# Changing a nanobody step by step against a LysM domain-containing protein

The target is a LysM domain-containing protein from Gammaproteobacteria.

Target sequence: MQNSNTSQQKISHIVKSGDTLWDIARKYKISTKQLAKWNGMAPGDMLHPGKTLVVWQESGVTSGVTKKLTYTVRNGDSLSLIASKFNVKVSDIGKWNSLNTKRYLQPGQKLKLYVDVTRLNASS

Starting nanobody, numbered sequentially along the chain: QVQLVESGGGLVRTGGSLRLSCAASGSDDEIYHTKWYRQAPGLQREWIATILWNNSTDYASSVEGRFTGSRENEETVYLYLNNLEPEDTAVYYCEVGAEDEDHRYWGQGTQVTVSS

The two are predicted to dock like this:
């Protein structure tokens, strides 16, 4: 039995001329193989313009328990590593902290994070 | 990091043929697609062909039947341009997507000029 705090949204994507499964998978940050599987296709199948593809994306947890955290940047941290650690988006960290996209964070820098604490515990 | 070089452009007469190549190097990941685009002066870049890693192909209607793409090997894709018309005059670009990378890679372009 899986803990299902995370729900998925069905997105219908209409294929444009020249699109490949790779293009659409990259847009939605999923693998080409997963996109193909959801749509009954092989990863090497050519797409036809006008075809509708199903994309499943996580929309967040239904509990909605969000807590503000102040995270202190450690040596070797990046926005993507921190986002993965707390299950948030890099773009959201930027918005919450008024950051321009930077390649490196400074150790000791403090970041505001709004974390859904139920998603941190979902694997149990 | 992927490096792309297009080549094979030139000046040809109407009805002539050219073979363009797109050579990709420096990627640790398998290439998923190579696409060809062209851009004539003052116009937007136009998609014209897609070649997948398994050699499946698709073409824009404006070039279907006249242009043929094929993968030579893991690094190189050719685009054969046949029955060229003055309207095919453009800079031709290739674009590469590698399986585990977020970036599209573009070449510098190769000029094709078709004279009357």
């Amino acid at each position: 039995m899986q803990n299902s705090n995370t729900s998925q949204q069905k997105i219908s994507h209409i294929v444009k001329s020249g699109d490949t499964l790779w293009d659409i998978a990259r847009k939605y940050k999923i693998s080409t193989k997963q996109l193909a599987k959801w749509n009954g296709m092989a990863p090497g199948d050519m797409l036809h313009p006008g075809k509708t593809l199903v994309v499943w994306q996580e929309s967040g947890v239904t509990s909605g328990v969000t807590k503000k955290l102040t995270y202190t940047v450690r040596n070797g941290d990046s926005l993507s590593l921190i986002a993965s650690k707390f299950n948030v988006k890099v773009s959201d960290i930027g918005k919450w902290n008024s950051l321009n996209t930077k390649r490196y964070l400074q150790p000791g820098q403090k970041l505001k994070l709004y974390v859904d604490v139920t998603r941190l515990n979902a694997s149990s | 990091q992927v490096q792309l070089v297009e080549s094979g452009g030139g000046l040809v007469r109407t009805g002539g043929s050219l073979r363009l190549s797109c050579a990709a190097s420096g990627s640790d990941d398998e290439i998923y697609h190579t696409k060809w685009y062209r851009q004539a002066p003052g116009l937007q870049r136009e998609w014209i062909a897609t070649i997948l890693w398994n050699n499946s192909t698709d073409y824009a209607s404006s070039v279907e039947g006249r242009f043929t793409g094929s993968r030579e090997n893991e690094e190189t894709v050719y685009l054969y341009l046949n029955n060229l018309e003055p309207e095919d005059t453009a800079v031709y670009y290739c674009e590469v997507g590698a399986e585990d990378e977020d970036h599209r890679y573009w070449g510098q372009g190769t000029q094709v000029t078709v004279s009357s």

All structures and binding outcomes here are computed predictions rather than measurements.

## Step 1: G to Q at position 97

The binder's G97, in CDR3, only grazes the target's W22. What does glutamine here do to the strength of the complex?

Result: It weakens the predicted complex greatly, so the starting design remains the parent sequence.

The variant has no reliable binding pose. Glycine has no side chain and allows unusual backbone angles, so glutamine may crowd the interface or distort the loop.

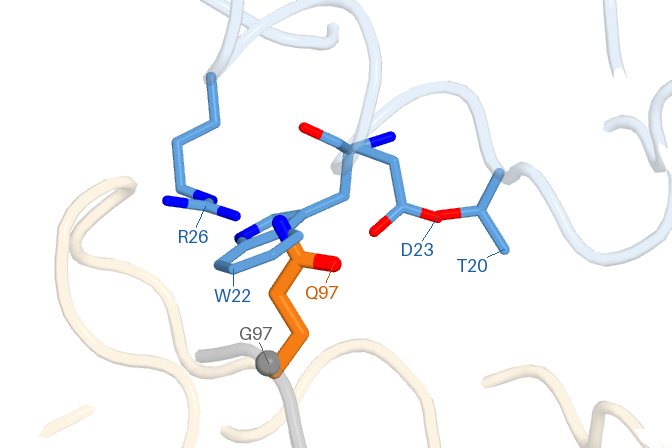
G to Q at position 97 on the parent's pose, with the old residue gray, the new one orange, and target T20, W22, D23 and R26 blue. Here and below, any dashes link polar atoms that lie close in one sampled model; the text counts only contacts that most of the models share.

## Step 2: G to R at position 97

The same glycine beside target W22 now becomes a long, positively charged arginine. Does that push affinity up or down?

Result: Far down, in the prediction. The parent sequence stays.

Again, no convincing pose emerges. A neutral and a charged replacement both fare badly, which points to size or backbone shape more than charge.

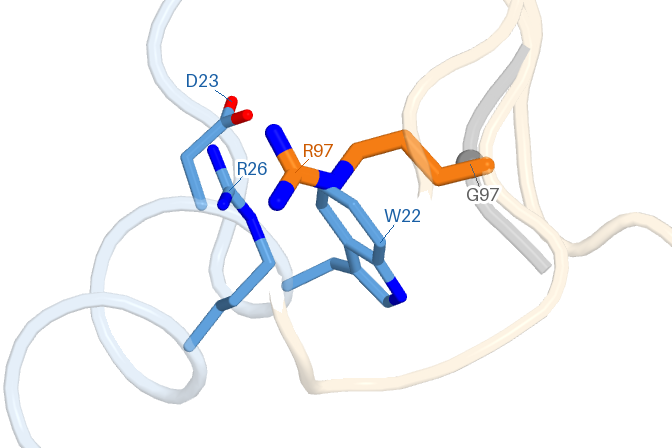
G to R at position 97 on the parent's pose, with target W22, D23 and R26.

## Step 3: Y to K at position 32

In CDR1, the binder's Y32 lies against target W22 and T32 and hydrogen bonds to the backbone of target P43. Would lysine hurt the binder's grip?

Result: Yes, it is predicted to weaken binding, and the change is dropped.

The variant cannot be placed with confidence. A flexible, charged lysine is probably a poor substitute for a flat ring that both packs and positions a hydroxyl group.

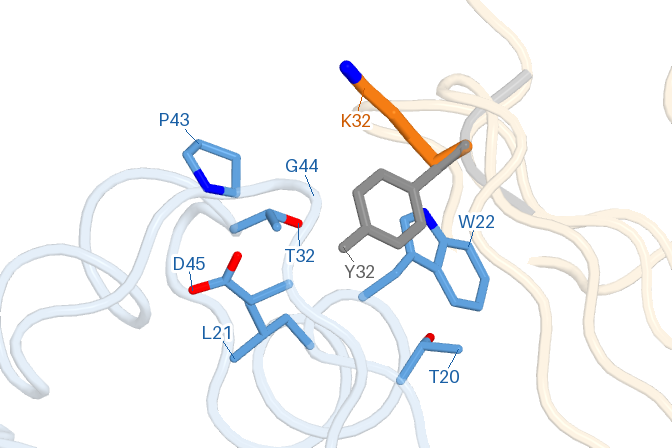
Y to K at position 32 on the parent's pose, with target residues including W22, T32 and P43.

## Step 4: S to H at position 56

The binder's S56, in CDR2, makes only faint contact with target G44 and M46. How does histidine rate as a replacement?

Result: Most likely neutral for predicted binding. The parent sequence keeps serine.

H56 hydrogen bonds to the backbone of target G44. The new bond may do little more than replace one with water.

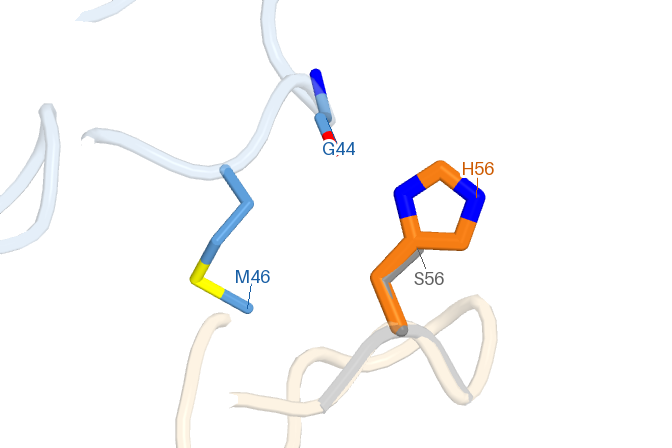
S to H at position 56, with the parent overlaid on the new pose beside target G44 and M46.

## Step 5: A to L at position 98 and R to A at position 104

In CDR3, the binder's A98 makes a backbone hydrogen bond to target W22. Its R104 rests on that tryptophan and forms a salt bridge with target D23, but also sits near the positive target R26. Would swapping the parent sequence for this double variant improve our hit?

Result: Yes, a predicted improvement. Both changes enter the parent sequence.

L98 keeps the backbone bond, and A104 still contacts target W22. The salt bridge and the close pairing of positive charges both disappear. Relief of repulsion may outweigh the lost bridge, or leucine may help the loop, but neither change is tested alone.

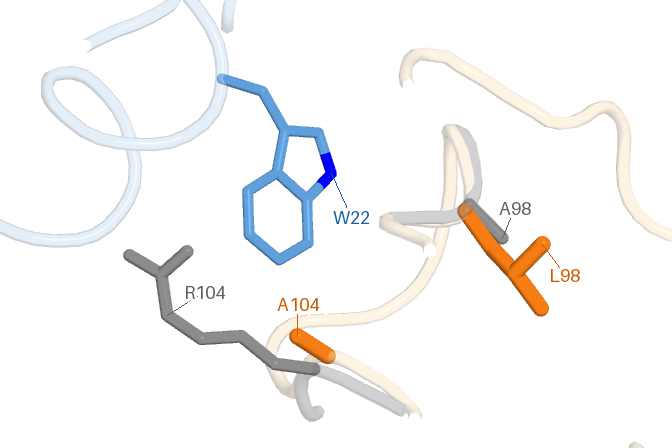
A to L at position 98 and R to A at position 104, with the parent overlaid on the new pose beside target W22.

## Step 6: Y to K at position 32 and H to N at position 33

The binder's Y32 contacts target W22, T32 and P43. Its neighbor H33 hydrogen bonds to target T20 and nestles against T20 and W22. With both replaced, does the binder attach better?

Result: No, it is expected to attach far less well. Neither change is kept.

There is no dependable pose to inspect. Losing two rings beside target W22 plausibly strips away important packing, though lysine is already unfavorable alone and asparagine's share is uncertain.

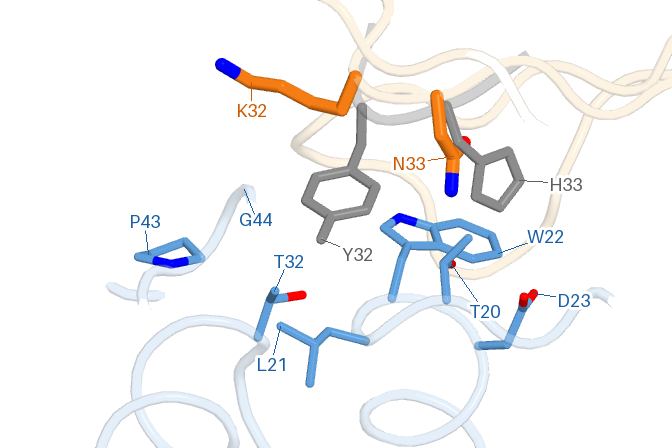
Y to K at position 32 and H to N at position 33 on the parent's pose, with target residues including T20, W22 and P43.

## Step 7: T to Q at position 50 and G to M at position 97

The binder's T50, in CDR2, sits against target M46, while its G97 brushes target W22. What does this pair of changes do to the strength of the complex?

Result: It sharply weakens the modelled complex. The parent sequence stands.

The binding geometry is left uncertain. Another side chain at position 97 could explain the loss, as in steps 1 and 2, so this says little about glutamine at 50.

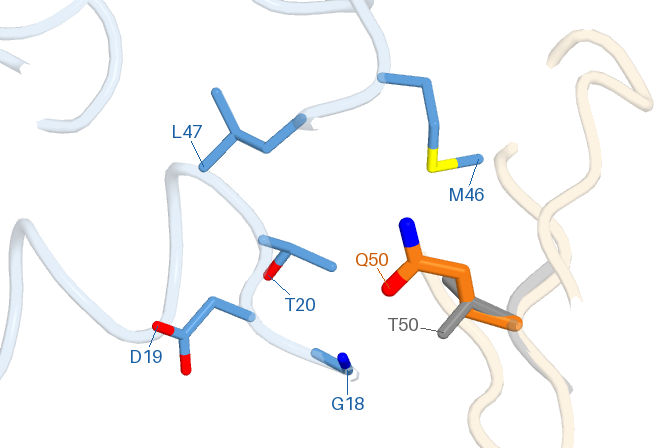
T to Q at position 50 on the parent's pose, with target residues including T20, M46 and L47.

## Step 8: W to F at position 53

In the parent sequence, W53 of CDR2 lies against target P43 and G44. Does phenylalanine move affinity up or down?

Result: Up, according to the prediction. F53 is carried forward.

F53 covers the same two residues, and the binder's L52 gains contact with target T20. The smaller ring may fit this proline and glycine surface more comfortably and let its neighbor settle.

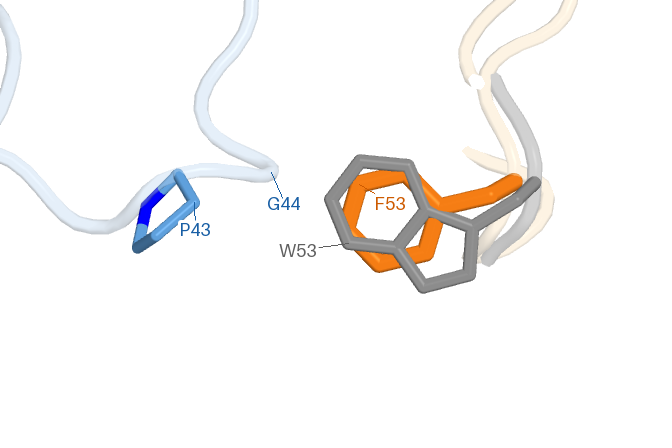
W to F at position 53, with the parent overlaid on the new pose beside target P43 and G44.

## Step 9: D to L at position 58

The binder's D58, in CDR2, holds a negative side chain against target M46. Would leucine loosen the binder's grip?

Result: No, it is predicted to improve it. L58 joins the parent sequence.

Leucine contacts both M46 and H48 on the target, while the binder's D102 loses its backbone hydrogen bond to target R26. A nonpolar side chain probably suits methionine better than aspartate, which is costly to shield from water.

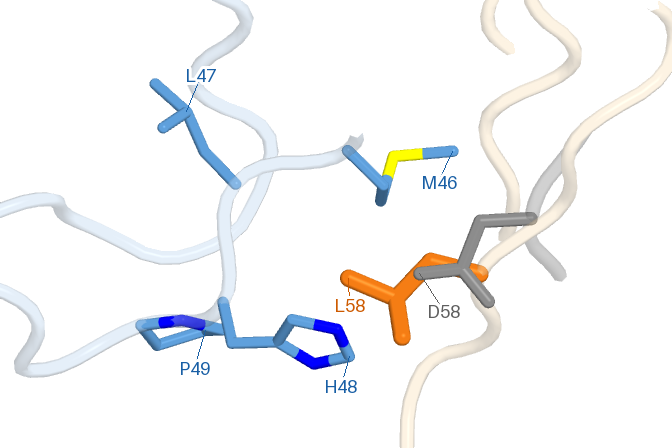
D to L at position 58, with target M46, L47, H48 and P49.

## Step 10: K to G at position 35

The binder's K35, in CDR1, forms a salt bridge with target D23 and a hydrogen bond to the backbone of target G18. How does glycine rate here?

Result: Most likely very harmful to predicted binding. Lysine stays.

No trustworthy pose is found. Glycine can supply neither of lysine's side-chain interactions, which suggests that they anchor the binder.

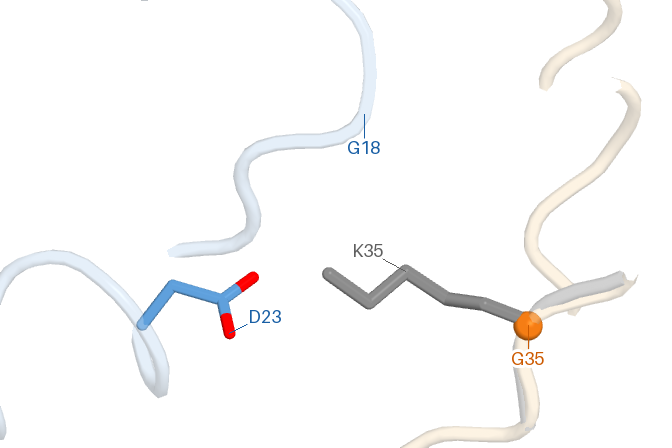
K to G at position 35 on the parent's pose, with target G18 and D23.

## Step 11: L to I at position 58

The binder's L58 rests against target M46 and H48. Would swapping it for its isomer, isoleucine, improve our hit?

Result: No, it is a predicted setback, and leucine remains.

I58 touches the same residues, but the binder's T50 loses contact with target M46, while its L52 gains contact with target G44. Isoleucine branches closer to the backbone, which may disturb the shared packing around the methionine.

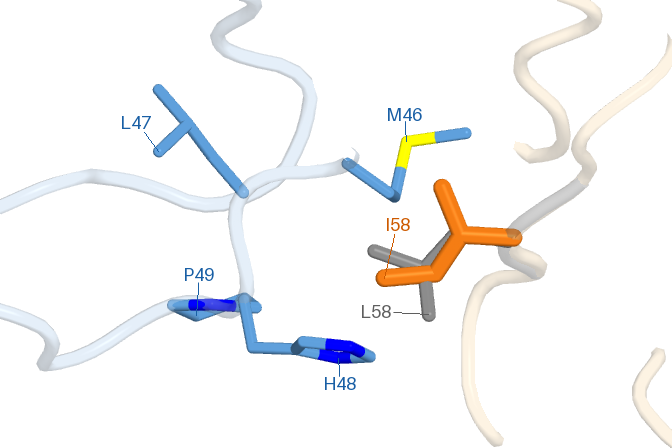
L to I at position 58, with target M46, L47, H48 and P49.

## Step 12: F to T at position 53

The binder's F53 covers target P43 and G44. Does the binder attach better with threonine there?

Result: No, it is expected to attach less well. The parent sequence keeps F53.

T53 makes no consistent contact with the target. It is probably too short to reach a surface that both aromatic side chains can cover.

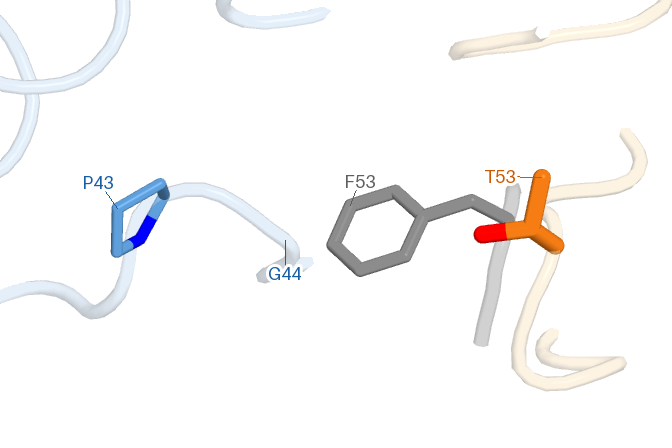
F to T at position 53, with target P43 and G44.

## Step 13: E to D at position 101

The binder's E101, in CDR3, only skims target W22. What does shortening this acidic side chain do to the strength of the complex?

Result: Nothing notable in the prediction, so E101 stays.

D101 gains a backbone hydrogen bond to target W22, and the binder's D102 regains one to target R26. As in step 4, additional hydrogen bonding brings no clear computed benefit, and the contacts alone do not say why.

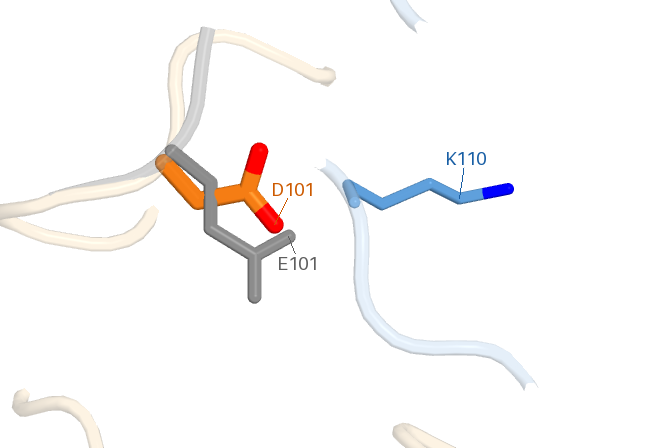
E to D at position 101, with the parent overlaid on the new pose and target K110 drawn.

## Step 14: H to K at position 103

The binder's H103, also in CDR3, hardly reaches target W22. Does lysine push affinity up or down?

Result: Neither direction, the prediction suggests. The parent sequence is unchanged.

K103 has the same marginal contact, so this side chain probably contributes little to the interface.

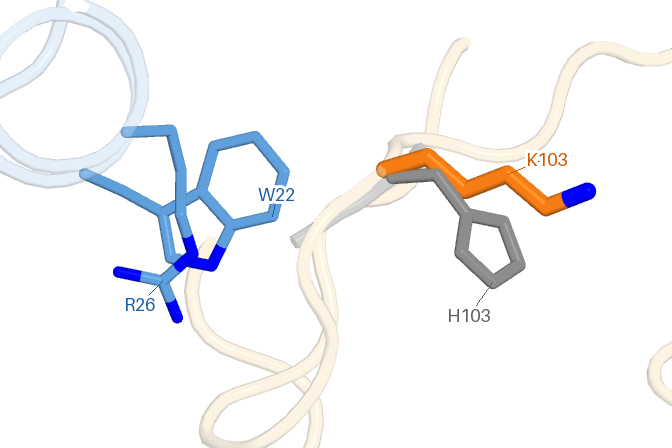
H to K at position 103, with target W22 and R26.

## Step 15: K to V at position 35 and L to F at position 58

The binder's K35 makes polar contacts with target G18 and D23, and its L58 sits on target M46 and H48. Would this double change hurt the grip?

Result: Yes, predicted binding is much weaker. Both changes are discarded.

The variant has no well-defined pose. Given step 10, losing lysine is a likely cause, and phenylalanine's own effect cannot be separated out.

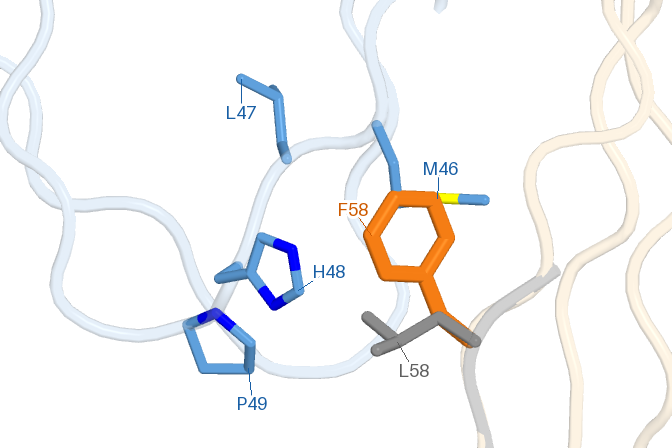
L to F at position 58 on the parent's pose, with target M46, L47, H48 and P49.

## Step 16: H to D at position 33 and G to R at position 97

The binder's H33 hydrogen bonds to target T20 and presses against T20 and W22, while its G97 lightly touches that tryptophan. How does this pair of changes rate?

Result: Most likely very harmful to modelled binding. The parent sequence is retained.

No reliable pose emerges. Arginine at 97 is already damaging alone. Aspartate at 33 might add repulsion from target D23, but this step cannot establish that.

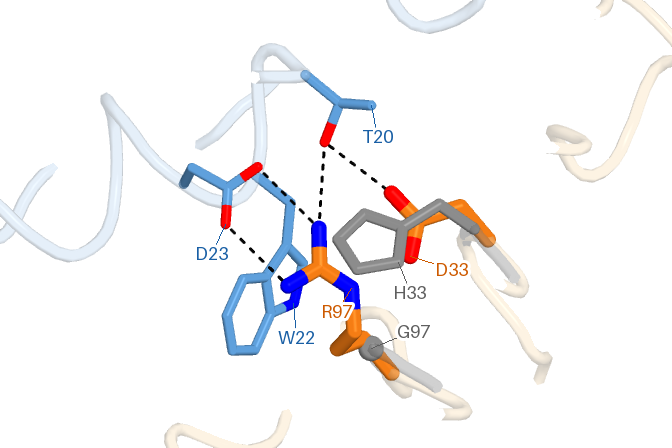
H to D at position 33 and G to R at position 97, with target T20, W22 and D23.

## Step 17: H to N at position 33 and D to M at position 102

The binder's H33 contacts target T20 and W22, and its D102, in CDR3, lies against target R26. Would swapping the parent sequence for this variant improve our hit?

Result: No, it is a large predicted setback. Neither change is adopted.

N33 keeps the hydrogen bond to target T20 but loses the packing against T20 and W22. M102 still touches target R26, and the binder's L52 gains contact with target G44. The cause could be the missing ring, the lost negative charge beside the arginine, or both.

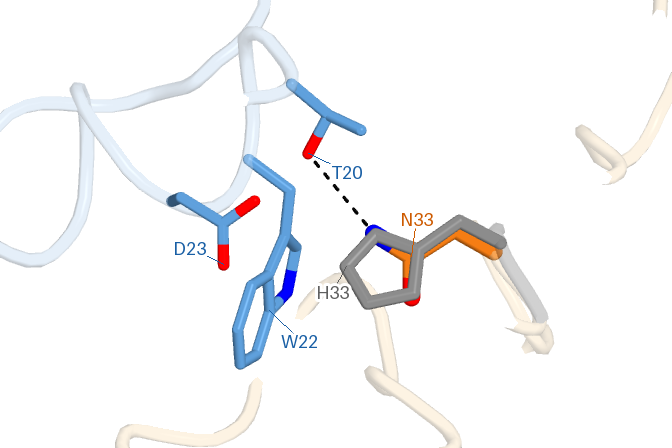
H to N at position 33, with target T20, W22 and D23.

## Step 18: L to I at position 98

The binder's L98 makes a backbone hydrogen bond to target W22. Does the binder attach better with isoleucine?

Result: No, it is predicted to attach about as before. L98 stays.

I98 keeps the bond. Alanine, leucine and isoleucine all support it, as might be expected of a contact made through the backbone.

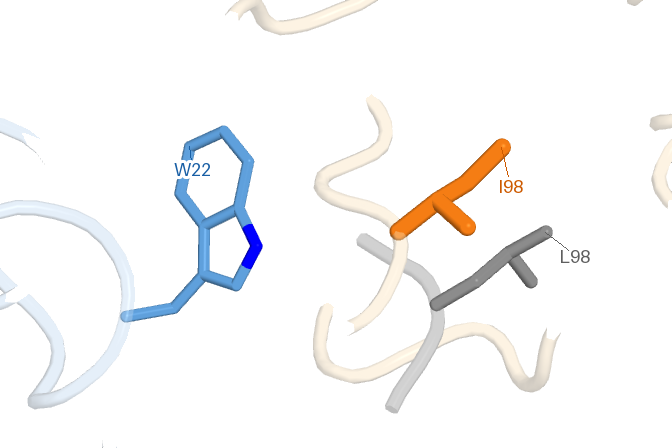
L to I at position 98, with target W22.

## The best design and what this target wants

The best design carries W to F at position 53, D to L at position 58, A to L at position 98 and R to A at position 104. It is predicted to bind far better than the start, with a confidently modelled interface.

Final sequence: QVQLVESGGGLVRTGGSLRLSCAASGSDDEIYHTKWYRQAPGLQREWIATILFNNSTLYASSVEGRFTGSRENEETVYLYLNNLEPEDTAVYYCEVGLEDEDHAYWGQGTQVTVSS

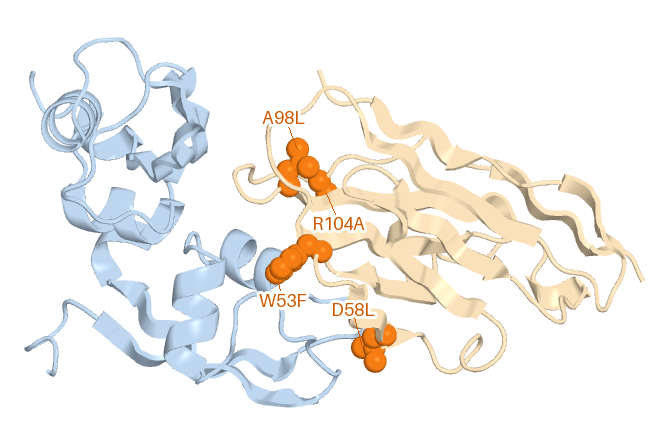
The whole final complex, with the target pale blue, the binder pale orange and the side chains that differ from the start as orange spheres.

Around target T20 and W22, the predictions favor keeping the binder's ring-bearing Y32 and H33, although H33 is only ever changed alongside another residue. They strongly favor glycine at binder position 97 and lysine at 35, whose positive tip reaches target D23 and the backbone of target G18.

Along the target loop from P43 to H48, they favor nonpolar side chains of a particular shape. Phenylalanine does better than tryptophan or threonine at binder position 53, and leucine does better than aspartate or isoleucine at 58. In CDR3, L98 and A104 are favored as a pair, possibly because a positive charge is removed from beside target R26.

The predictions argue against adding bulk at binder position 97, removing its K35, or giving up the aromatic rings at 32 and 53. The changes tried at 56, 101 and 103 make little difference, even where they add hydrogen bonds.